Nanobody design against the FAD assembly factor SdhE

A glutamate flanked by leucines stood out in the largely hydrophobic site on SdhE from Oceanospirillaceae. The binder was a 126-residue nanobody (VHH), numbered sequentially rather than by an antibody scheme. All structures and outcomes here were predicted by a model, and none was measured.

Target sequence: MYSETDIKRLGWHCRRGMLELDVLLAPFLDQRFRSLPYEDQQRFEKLIECEDQDIFAWVMRNSEPEDPELQRIVNVILDDGQV

Starting design: QVQLQESGGGLVQAGGSLRLSCAASERTSSIAAVGWFRQGPGKEREFAAAISLKKGTTYYADSVKGRFTISRDNDKNTVYLQMNSLKPDDTAVYYCAASRVGLPVLFTFESIYAYWGQGTQVTVSS

The starting design reached that glutamate, E20, and the surrounding surface through CDR3. Each round was compared with the best design so far, called the working design.

Round 1. The swap of K to R at position 55, in CDR2, was computed to be neutral. The lysine had no steady contact, and the arginine only grazed target Q82, apparently too little to matter. The starting design stayed.

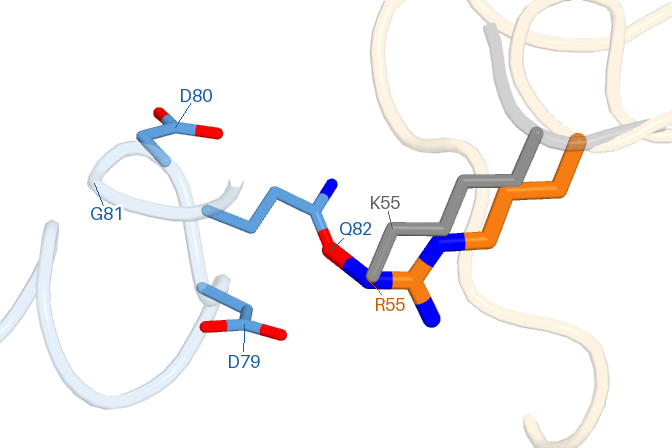
K to R at position 55 near target D79 to Q82, with the old side chain gray, the new one orange and target residues blue. Throughout, dashed lines are the polar contacts of just the one model drawn; some don't hold up in repeat predictions, and the text doesn't count them.

Round 2. F to S at position 109, in CDR3, was computed to be strongly unfavorable and was dropped. The phenyl ring had rested on target L19, E20 and V23, whereas the variant could not be placed reliably. Serine was probably too small and polar to cover that patch.

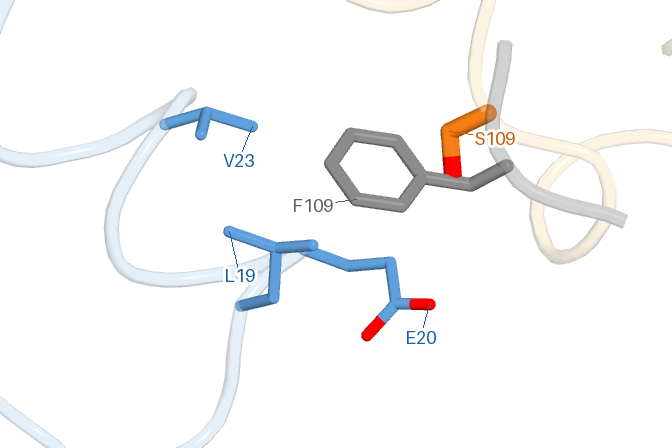
F to S at position 109, with target L19, E20 and V23.

Round 3. K to R at position 55 with G to K at position 102, in CDR3, was computed to be unfavorable and was discarded. Neither original residue had a steady contact, and the variant's binding mode was uncertain. Because the arginine alone had been neutral, the long, charged lysine was the likelier cause.

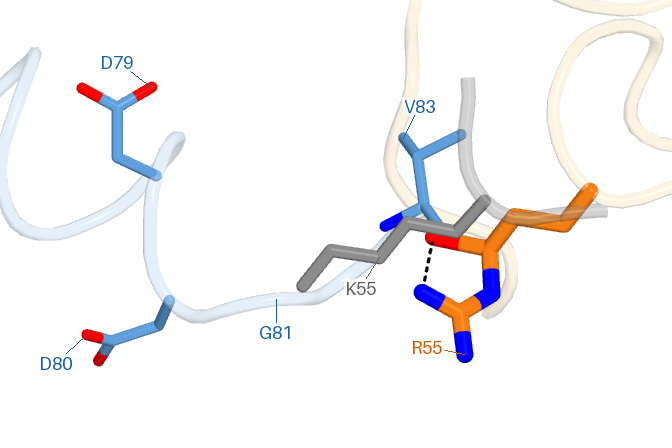
K to R at position 55, with target D79, D80, G81 and V83.

Round 4. K to Y at position 55 and S to H at position 111, in CDR3, together gave an unfavorable prediction and were not kept. Binder S111 had hydrogen-bonded to target E20, and the variant found no dependable position. Histidine may have been too bulky for that bond, but the swaps could not be separated.

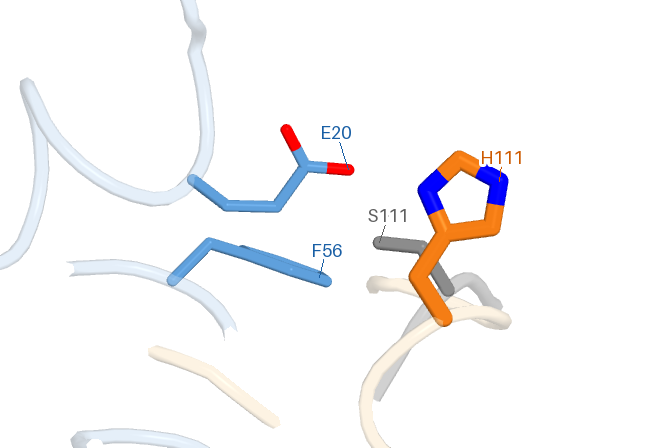
S to H at position 111, with target E20 and F56.

Round 5. For F to D at position 109, the computed outcome was strongly unfavorable, and the phenylalanine stayed. Its packing on target L19, E20 and V23 gave way to an unresolved interface. Aspartate presumably removed hydrophobic cover while bringing a negative charge close to target E20.

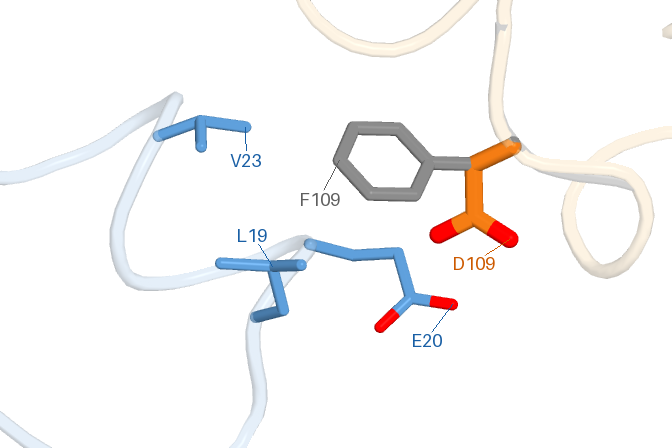
F to D at position 109, overlaid on the earlier design's pose, with target L19, E20 and V23.

Round 6. G to A at position 102 with L to I at position 103, both in CDR3, was computed to be favorable and became the working design. The alanine gained a backbone hydrogen bond to target Q82. Binder position 103 traded target L78 for L24 and G81, and binder I112 reached target F56. Alanine may have steadied the loop by restricting its backbone, though neither swap was tested alone.

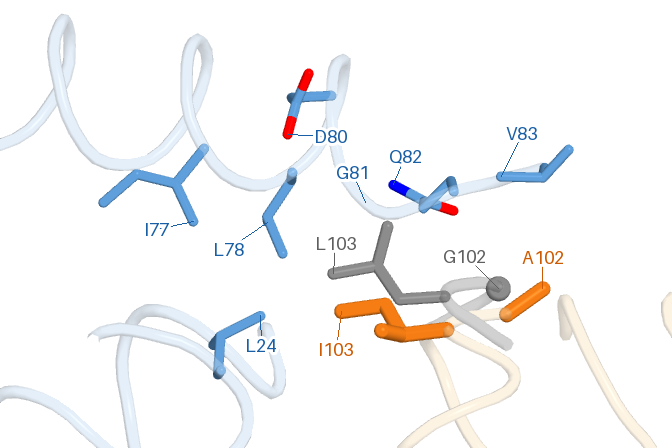
G to A at position 102 and L to I at position 103, with target L24, L78, G81 and Q82.

Round 7. R to K at position 100, in CDR3, was computed to make little difference and was not adopted. Both long, basic side chains lay against target R61. The lysine also hydrogen-bonded to target N62, as the arginine had in the starting design.

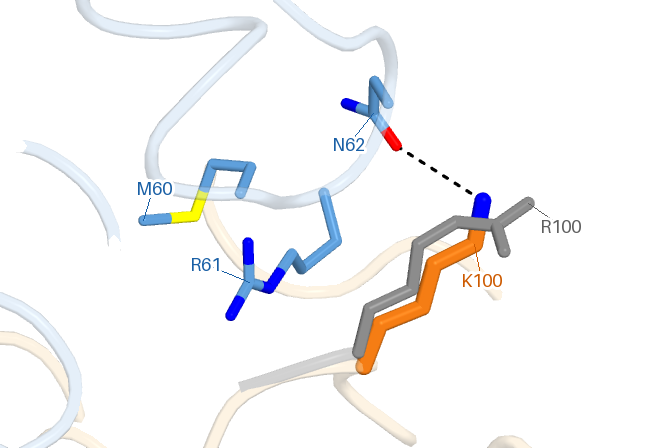
R to K at position 100, with target M60, R61 and N62.

Round 8. S to G at position 52, in CDR2, with F to L at position 109 came out neutral in the prediction and was set aside. Either residue at 52 only brushed target V83, while the leucine kept target L19 and E20 but lost V23. Binder K55, T57 and A102 gained contacts with target V83, whereas binder I103 left target L24 and binder I112 left target F56. Gains and losses may have cancelled, with leucine preserving enough hydrophobic cover.

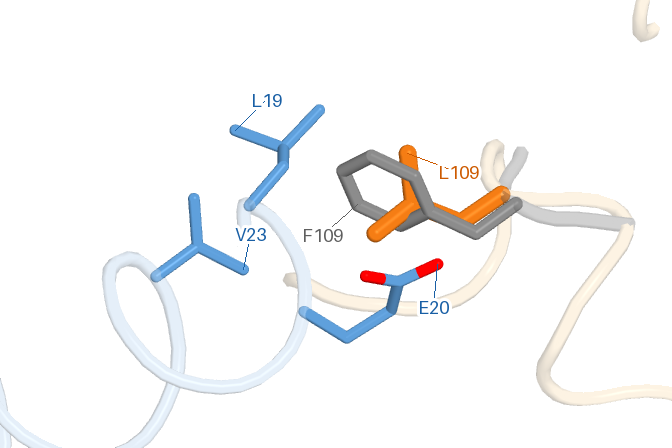
F to L at position 109, with target L19, E20 and V23.

Round 9. R to E at position 100 with F to N at position 109 was computed to be strongly unfavorable and was rejected. The arginine had leaned on target R61 and the ring on target L19, E20 and V23, but the variant had no credible placement. Either the charge reversal or the lost ring could have contributed.

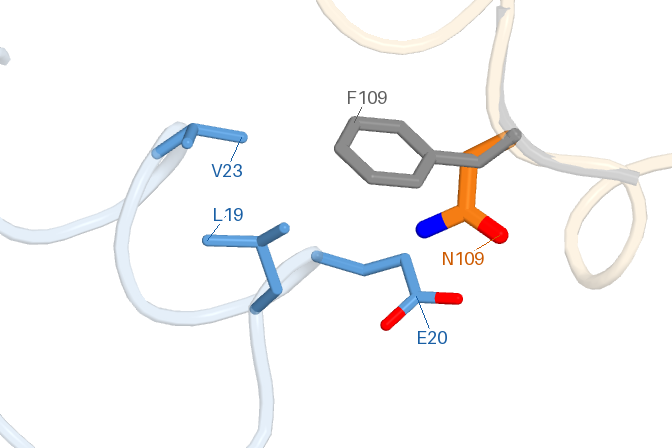
F to N at position 109, overlaid on the earlier design's pose, with target L19, E20 and V23.

Round 10. R to Y at position 100 and S to G at position 111 drew a strongly unfavorable prediction, so neither was kept. The arginine had touched target R61, and the serine had bonded to target E20 and rested on target F56. The variant's placement was uncertain. Glycine lacked the bonding hydroxyl, but the tyrosine may also have hurt.

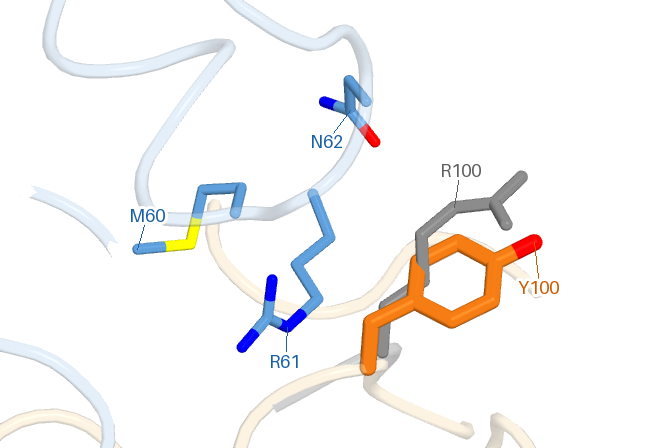
R to Y at position 100, with target M60, R61 and N62.

Round 11. K to R at position 55, now on the round 6 design, was computed to be neutral. Both residues lay against target V83, probably through their similar aliphatic stems. The lysine stayed.

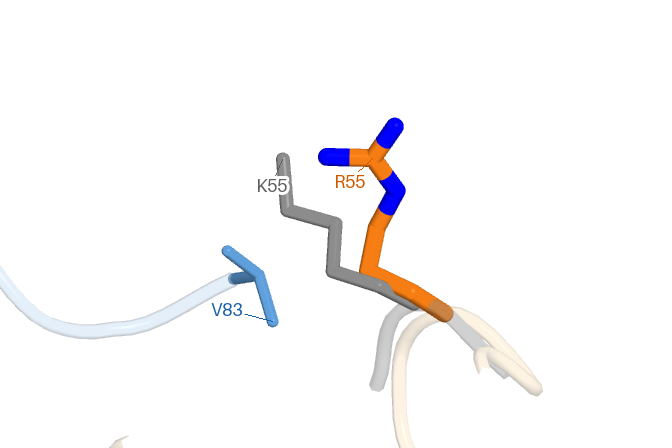
K to R at position 55, with target V83.

Round 12. F to N at position 109, on its own, was computed to be unfavorable and was dropped. Asparagine touched and hydrogen-bonded to target E20 but gave up target L19 and V23. Binder L106 picked up target V23, while binder A102 lost its bond to target Q82 and binder I112 lost target F56. The new bond apparently could not replace the hydrophobic packing. The steeper fall in round 9 suggested that the glutamate at binder position 100 had added its own cost.

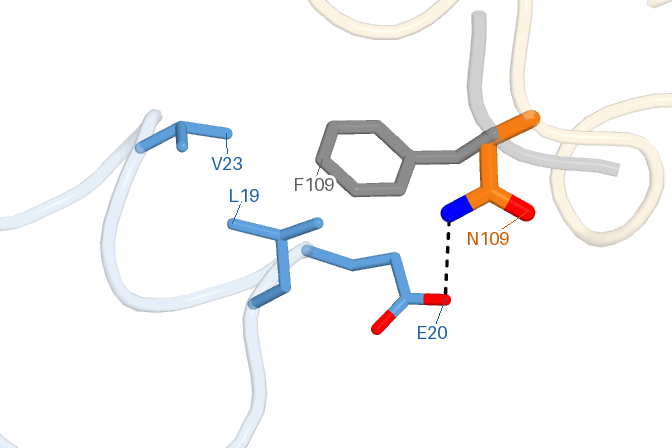
F to N at position 109, with target L19, E20 and V23.

Round 13. A to V at position 114, in CDR3, left the computed outcome about level and was not retained. Both residues only skimmed target N62. Binder A102 lost its backbone bond to target Q82, without an evident penalty.

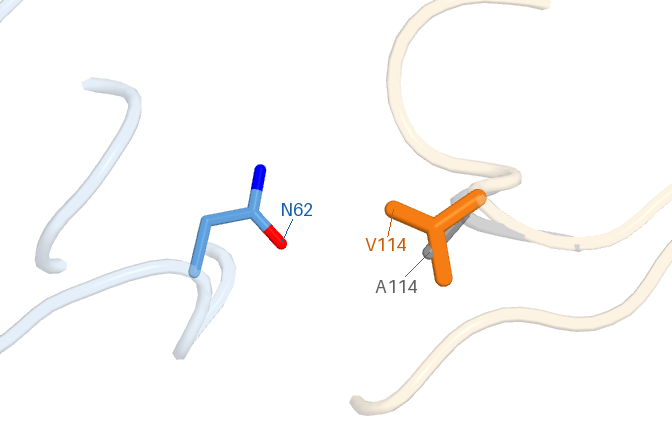
A to V at position 114, with target N62.

Round 14. F to W at position 107, in CDR3, was computed to be favorable and entered the working design. The phenylalanine had made no steady contact, but the larger indole reached target V83, the last residue of the chain. Binder S52 and T57 also settled against that valine, and binder V101 against target Q82. Tryptophan plausibly helped enclose the target's tail between CDR2 and CDR3.

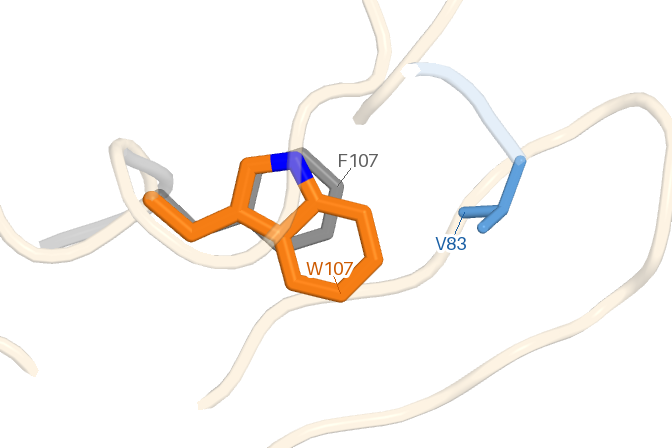
F to W at position 107, with target V83.

Round 15. R to K at position 100 with I to L at position 103 gave a favorable computed result, and both were carried forward. The lysine kept the arginine's contacts with target R61 and N62. The leucine retained target L24, G81 and Q82 and added L78, while binder L106 gained target V23. Lysine alone had been neutral on an earlier design, so leucine's fit was the likelier, though unproven, explanation.

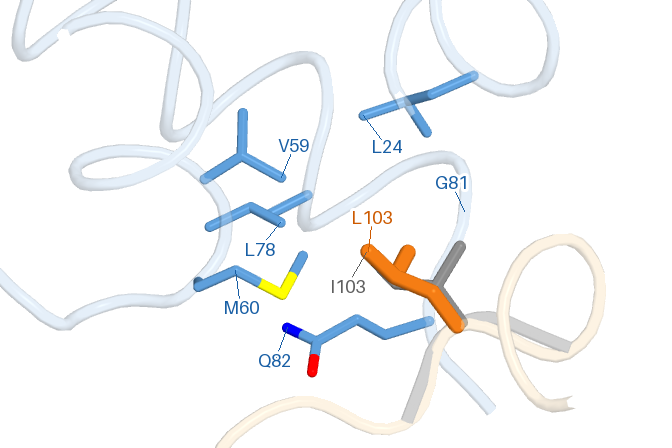
I to L at position 103, with target L24, L78, G81 and Q82.

Round 16. A to T at position 102 with S to R at position 111 was computed to be strongly unfavorable and was discarded. The alanine had formed backbone hydrogen bonds to target Q82 and V83, but threonine only grazed the tail. Arginine replaced the serine's hydrogen bond to target E20 with a salt bridge and lay against target M18 and F56. Binder S52, V101 and L106 lost contacts with target V83, Q82 and V23, respectively. Either larger side chain may have displaced the loop.

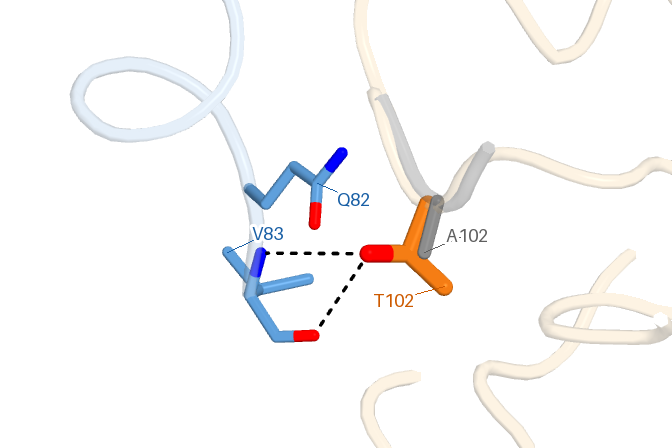
A to T at position 102, with target Q82 and V83.

Round 17. For L to F at position 103 with F to G at position 109, the prediction was strongly unfavorable, and the working design stood. The leucine had nestled among target L24, L78, G81 and Q82, and the ring had covered target L19, E20 and V23. No reliable complex emerged. Losing the ring fitted earlier results, leaving the effect of phenylalanine at 103 unknown.

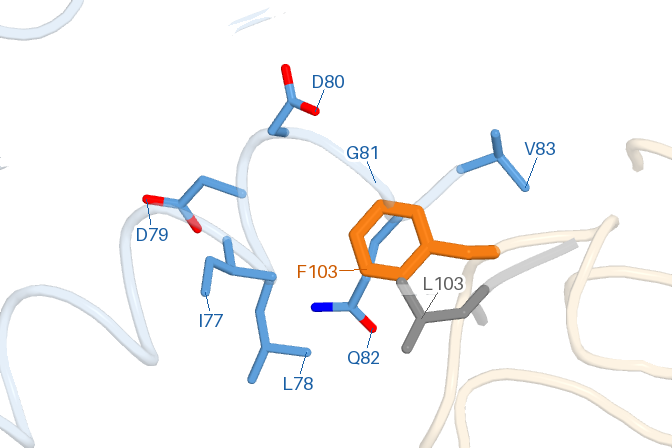
L to F at position 103, overlaid on the earlier design's pose, with target I77 to V83.

The best design was that of round 15, computed to be far more favorable than the start, with a confidently predicted interface. It carried R to K at position 100, G to A at position 102 and F to W at position 107, with leucine restored at 103.

Final design: QVQLQESGGGLVQAGGSLRLSCAASERTSSIAAVGWFRQGPGKEREFAAAISLKKGTTYYADSVKGRFTISRDNDKNTVYLQMNSLKPDDTAVYYCAASKVALPVLWTFESIYAYWGQGTQVTVSS

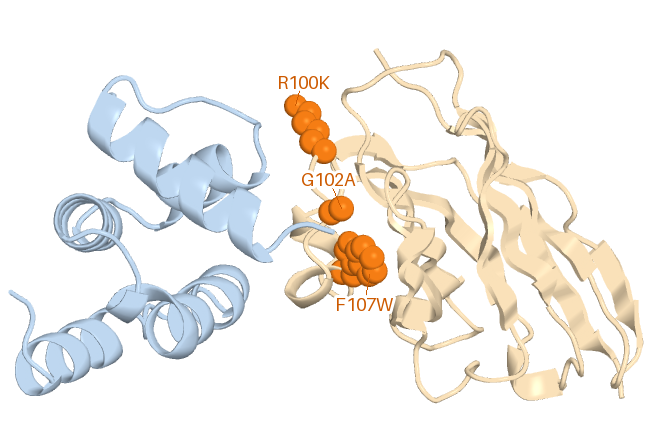
The final complex, with the target pale blue, the binder pale orange and side chains differing from the start as orange spheres.

The predictions favored a largely hydrophobic CDR3. Binder position 109 called for a large nonpolar side chain over target L19, E20 and V23, with phenylalanine retained and leucine tolerated in a paired swap. Binder V105 and L106 also covered target V23, V101 and I112 covered target M60, and L103 fitted between target L24 and L78. At the target's tail, the predictions favored a small alanine at binder position 102, bonding through its backbone, and tryptophan at 107 against target V83, supported by CDR2. The polar contacts came from a small hydroxyl at binder position 111 for target E20 and a long basic residue at 100 for target R61 and N62.

The clearest thing to avoid was a small or polar residue at binder position 109. Residues larger than alanine at 102, replacements for serine at 111, and glutamate or tyrosine at 100 also accompanied unfavorable predictions, though only in paired swaps.